Substitutions in a minibinder against a cyanobacterial response regulator

The target is a response regulator from Cyanobacteriota.

Target sequence: MVQKILFIEDDDFNREVITEYLQLQGYDVCALPHGLTIKRDLADFQPDLILLDLKLPEVDGFTLIEKLKKSQWATIPIVILSAYSFPADKKRALRLGASRYLVKPALLREIEQAIEEEITN

Starting binder sequence: SFKRPKTPAEFYEAGRKLAIRLARAGMIEPVDELAAFARLIKEGRFTEADEDAMAALMRESTEELERRQ

All structures and binding outcomes here are predicted, not measured.

In trial 1, I20Y/R39F is predicted to strengthen binding. Binder Arg39 meets only target Pro105, whereas Phe39 also reaches Ala83 and Lys104, a loop surface that plausibly suits a nonpolar ring. Binder Tyr20 adds a hydrogen bond to target Glu20, and binder Ala35 gains contact with target Phe13. Neither substitution can be credited alone, and both enter the running best.

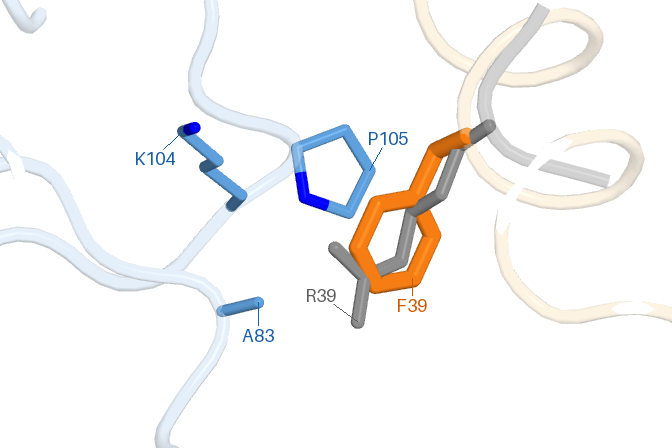
R39F beside target Ala83, Lys104 and Pro105, with the old side chain gray, the new one orange and target residues blue. Each close-up shows one of several predicted models, with close polar atoms joined by dashes; the text counts only contacts that most of the models share.

For A19R/F39Y, trial 2, predicted binding is far lower. No reliable complex emerges. Binder Ala19, in the first helix, lies against target Phe13 and Val17, where a long charged side chain may fit poorly, but the hydroxyl added at position 39 could also contribute.

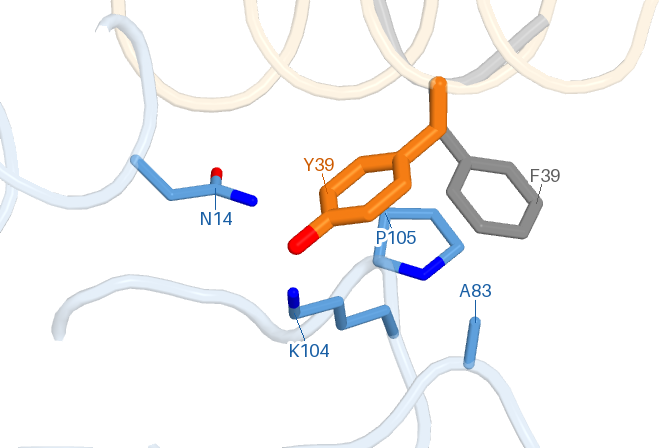
F39Y laid onto the earlier design's pose, near target Asn14, Ala83, Lys104 and Pro105.

Trial 3 evaluates Y20K/F39Y, and the prediction is unfavorable. Binder Lys20 exchanges the contacts with target Glu20 for a salt bridge to Glu16, while binder Ala23 picks up Glu20. Binder Tyr39 keeps target Lys104 and Pro105 but loses Ala83, and binder Ala35 leaves target Phe13. Since a complex still forms with Tyr39, Arg19 probably contributes to the larger loss in trial 2.

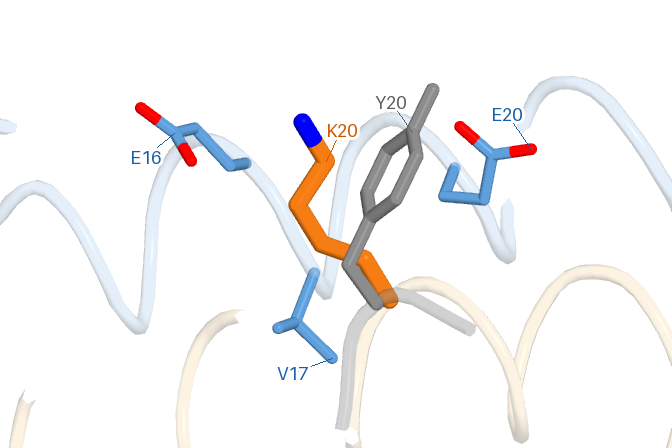
Y20K with target Glu16, Val17 and Glu20.

With R16V/D32M, trial 4, binding would be expected to suffer severely. The binder can no longer be placed with confidence. In the running best, its Arg16 lies along target Asp12 and Phe13 and pairs with Glu16, while its Asp32 hydrogen-bonds to the backbone of target Leu108. Nonpolar replacements cannot supply these polar interactions, though which loss matters more is unresolved.

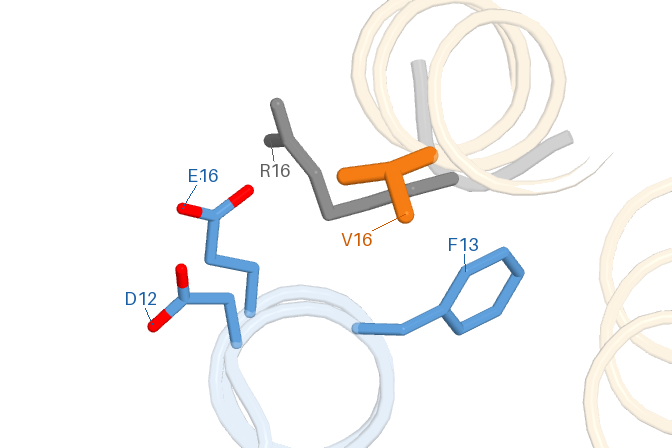
R16V with target Asp12, Phe13 and Glu16.

Y20K alone, trial 5, is expected to come out about level with the running best. A salt bridge to target Glu16 apparently compensates for the tyrosine's contacts with target Glu20. This points to F39Y as the liability in trial 3, perhaps because its hydroxyl is poorly accommodated near target Ala83. The binder keeps Tyr20.

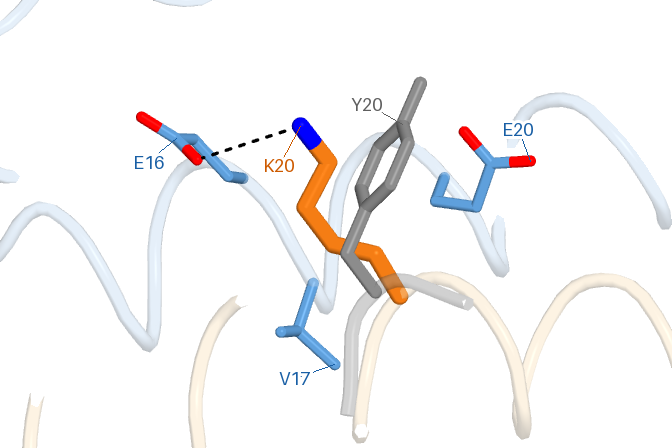
Y20K near target Glu16, Val17 and Glu20.

In trial 6, G15L appears detrimental to predicted binding. Binder Gly15, in the first helix, only grazes target Phe13, and leucine makes fuller contact. However, binder Tyr12 loses its hydrogen bond to the Phe13 backbone, and binder Tyr20 loses its bond to target Glu20. The added bulk may displace the helix slightly.

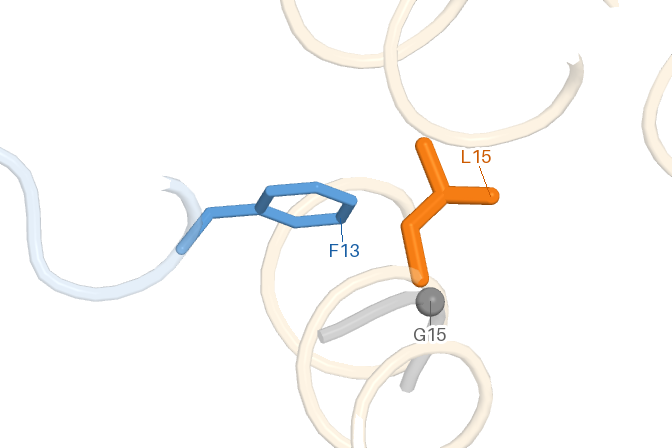
G15L beside target Phe13.

In trial 7, R16H is predicted to leave binding essentially unchanged. Binder His16 still rests against target Asp12 and Phe13 and replaces the salt bridge to Glu16 with a hydrogen bond, while binder Ala35 loses contact with Phe13. A full positive charge seems dispensable here, but Arg16 stays.

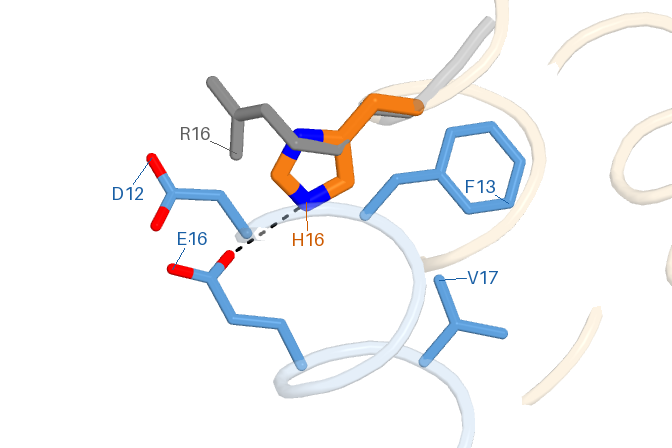
R16H with target Asp12, Phe13, Glu16 and Val17.

For A35M, trial 8, predicted binding is higher. Binder Ala35, in the second helix, reaches only target Phe13, whereas methionine extends to Val17, Ile18 and Leu108 as well. Its flexible nonpolar chain probably fills a hydrophobic hollow that alanine leaves open. Binder Ala36 also gains contact with target Pro105, and Met35 is carried forward.

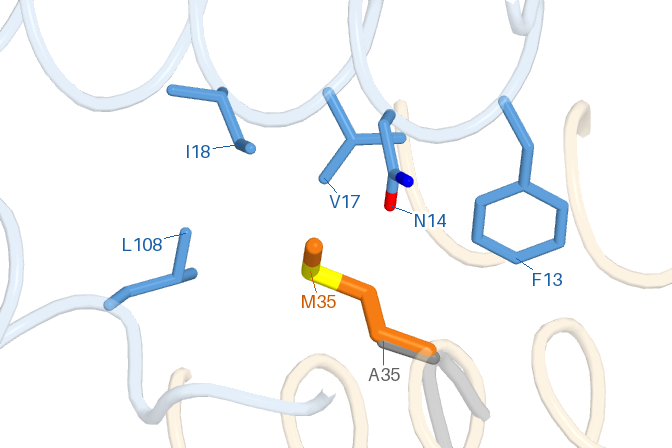
A35M among target Phe13, Asn14, Val17, Ile18 and Leu108.

Trial 9 evaluates A19K/R24Y, and the prediction is strongly unfavorable. Binder Lys19 stays against target Phe13 and Val17 and adds a salt bridge to Glu16, but binder Tyr24 scarcely reaches target Glu20, the arginine's salt-bridge partner. Binder Tyr20 shifts its hydrogen bond from target Glu20 to Glu16, and binder Arg16 leaves target Asp12. The cost could lie in releasing Glu20, in crowding position 19, or in both.

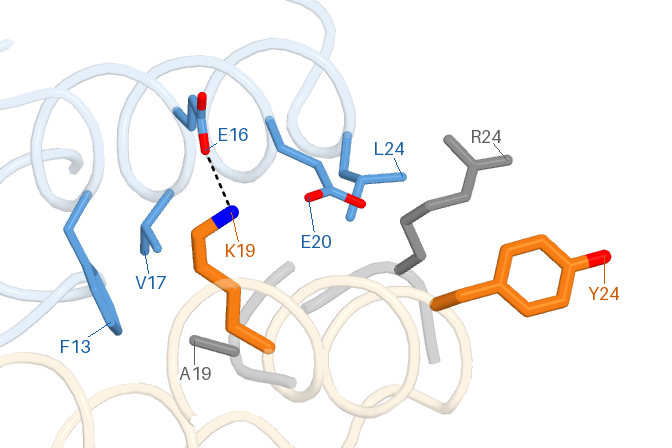
A19K/R24Y with target Phe13, Glu16, Val17, Glu20 and Leu24.

With A19L/M35F, trial 10, binding would be expected to fall sharply. No dependable bound arrangement is found. Both binder positions face target Phe13 and Val17, so a larger side chain at 19 and a rigid ring at 35 may overfill this space despite their hydrophobic character.

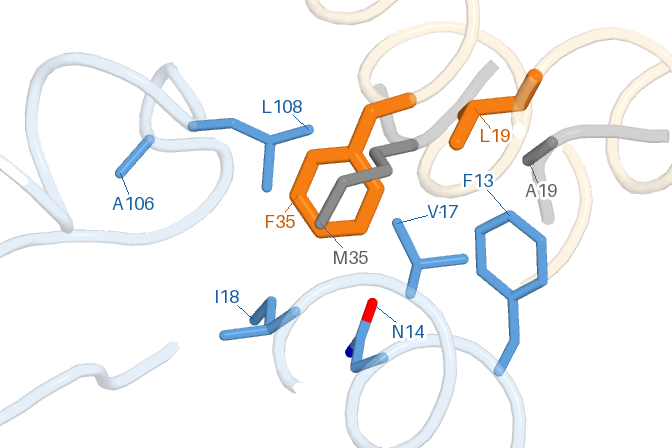
A19L/M35F with target Phe13, Val17, Ile18 and Leu108.

Y12R/L34I, trial 11, is predicted to finish roughly even with the running best. Binder Arg12 and Lys42 form salt bridges to target Asp11, and binder Ile34 engages target Phe13 more fully than leucine does. These gains seem offset by lost hydrogen bonds to the target's Phe13 backbone and Glu20, and by binder Arg16 and Ala19 leaving target Asp12 and Phe13, respectively. Neither substitution is kept.

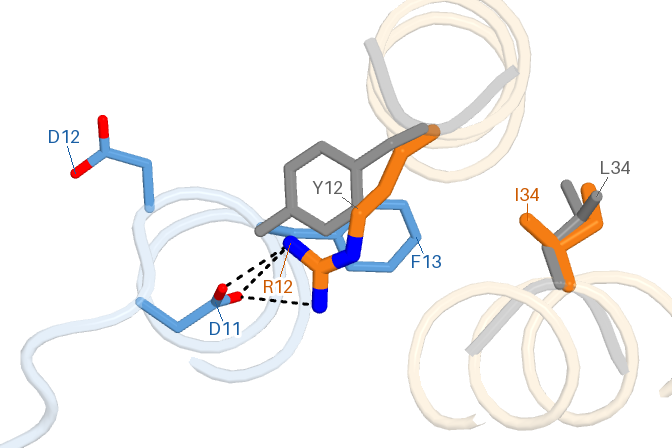
Y12R/L34I with target Asp11, Asp12 and Phe13.

In trial 12, D32L/L34Y appears highly detrimental to modelled binding. The complex cannot be confidently modelled. As in trial 4, the binder gives up the aspartate that bonds to the backbone of target Leu108, although a bulky Tyr34 near target Phe13 could also be responsible.

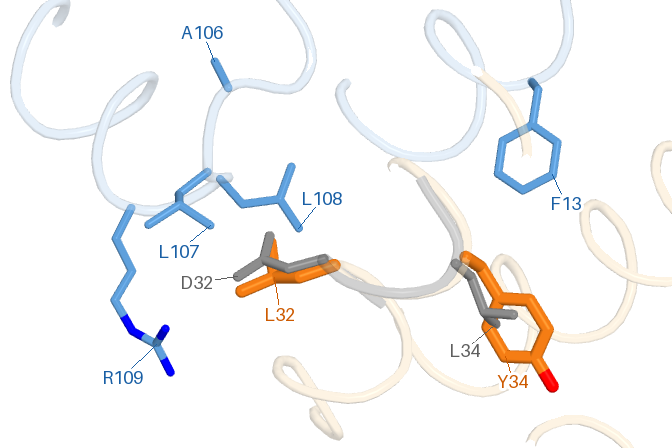
D32L/L34Y with target Phe13, Ala106, Leu107, Leu108 and Arg109.

In trial 13, R16P/A23L is predicted to leave binding about the same. Binder Pro16 retains only target Phe13, while binder Leu23 settles against target Glu20 and Tyr21. Binder Met35 gains target Asn14 and binder Lys42 pairs with target Asp11, but binder Ala19 leaves Phe13, and binder Tyr20 and Arg24 loosen their hold on Glu20. Proline usually strains a helix, so the new contacts may mask a cost. The pair is not retained.

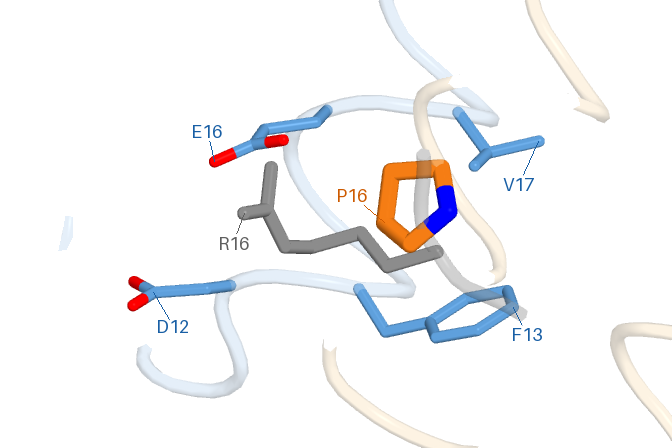
R16P with target Asp12, Phe13, Glu16 and Val17.

For Y12L/R16Y, trial 14, predicted binding is lower. Binder Leu12 cannot hydrogen-bond to target Asp11 or the Phe13 backbone and only brushes Phe13. Binder Tyr16 lies across target Phe13, Glu16 and Val17 without a salt bridge. New contacts from binder Met35 and Lys42 to target Asn14 and Asp11 do not compensate. Because position 16 tolerates losing its salt bridge in trials 7 and 13, Leu12 is the likelier cause.

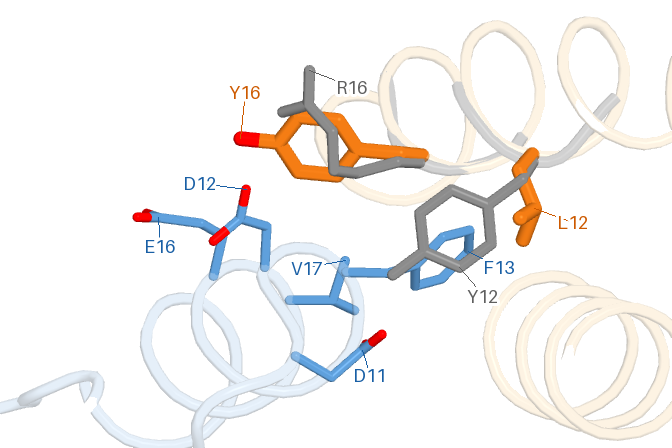
Y12L/R16Y with target Asp11, Asp12, Phe13, Glu16 and Val17.

Y12H/Y20I, trial 15, is expected to come out ahead of the running best. Binder His12 preserves the hydrogen bond to target Asp11 and ring contact with Phe13, though not the backbone bond. Binder Ile20, the starting residue restored, spans target Glu16, Val17 and Glu20. Binder Arg16 adds a salt bridge to target Asp12 and binder Lys42 meets Asp11, although binder Glu13 now approaches the like-charged Asp12. Broader packing and the added charge pair may explain the gain, and the substitutions advance together.

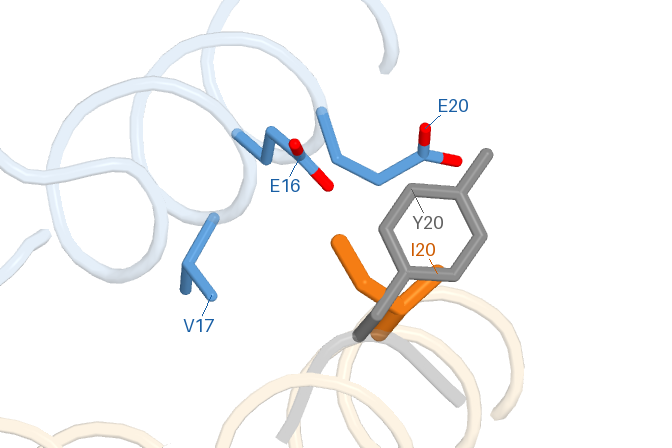
Y20I with target Glu16, Val17 and Glu20.

In trial 16, E13K/R16K appears inconsequential for predicted binding. Binder Lys13 removes the like-charge pairing with target Asp12 but finds no stable partner, and binder Lys16 reproduces the arginine's salt bridges to target Asp12 and Glu16. Binder Ile20 loses target Glu16 and Val17, possibly cancelling any benefit. The running best stands.

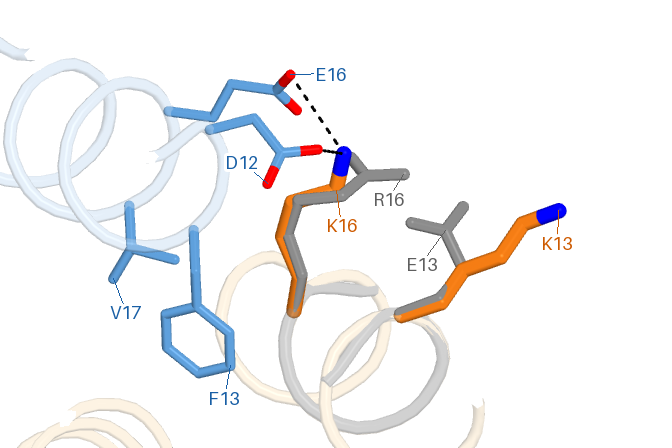
E13K/R16K with target Asp12, Phe13, Glu16 and Val17.

In trial 17, D32V is predicted to weaken binding. Binder Val32 touches target Leu108 but loses the hydrogen bond to its backbone and the contact with target Leu107. This isolated change suggests that the backbone there, where a target loop turns into a helix, is better served by a hydrogen-bond acceptor than by nonpolar contact.

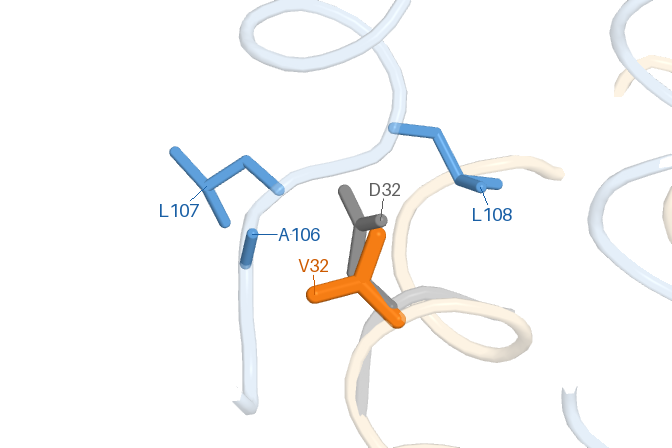
D32V with target Ala106, Leu107 and Leu108.

For E13R/A36S, trial 18, predicted binding is about steady. Binder Arg13 makes no lasting target contact, binder Ser36 largely withdraws from target Pro105, and binder Ile20 loses target Glu16. Removing the negative charge near target Asp12 again brings no net gain, and neither substitution is kept.

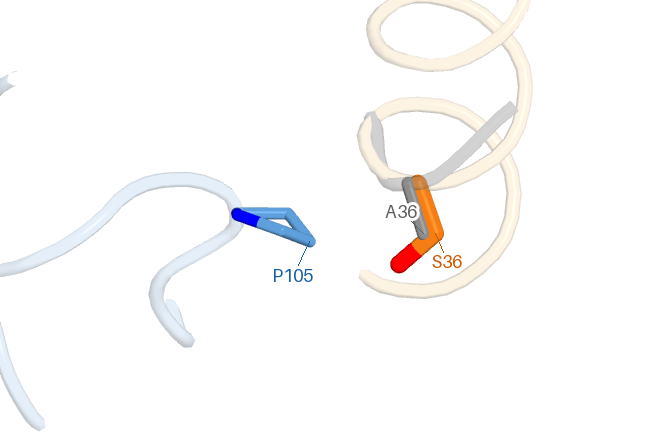
A36S beside target Pro105.

The best design overall comes from trial 15. It differs from the start by Y12H/A35M/R39F and is predicted to bind far better.

Final binder sequence: SFKRPKTPAEFHEAGRKLAIRLARAGMIEPVDELMAFAFLIKEGRFTEADEDAMAALMRESTEELERRQ

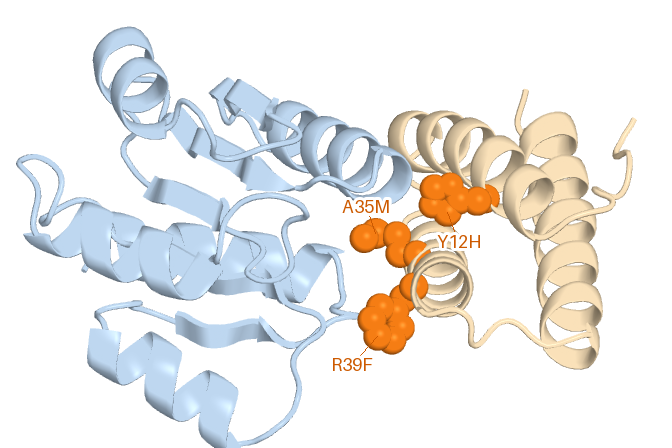
The final complex, with the target pale blue, the binder pale orange and the side chains changed by Y12H/A35M/R39F as orange spheres.

The predictions favor a hydrophobic center with polar partners around it. On the binder's second helix, flexible Met35 against target Phe13, Val17, Ile18 and Leu108 gives the only gain traced to a single substitution. Binder Phe39 suits target Ala83, Lys104 and Pro105, and binder Asp32 supplies a hydrogen bond to the Leu108 backbone. Binder Ile28, Val31 and Ala38 add nonpolar contact, and binder Glu43 pairs with target Lys55, though these positions are untested.

On the first helix, the predictions favor a polar side chain at 12 that can bond to target Asp11 while covering Phe13, and a small residue at 19. Binder Arg16 and Arg24 complement target Asp12, Glu16 and Glu20, although position 16 accepts alternatives, as does 20. They disfavor valine at 32, leucine at 15 and probably tyrosine at 39. Other nonpolar residues at 32, larger ones at 19, leucine at 12, tyrosine at 24 or 34 and phenylalanine at 35 also look best avoided, though that evidence comes only from paired substitutions.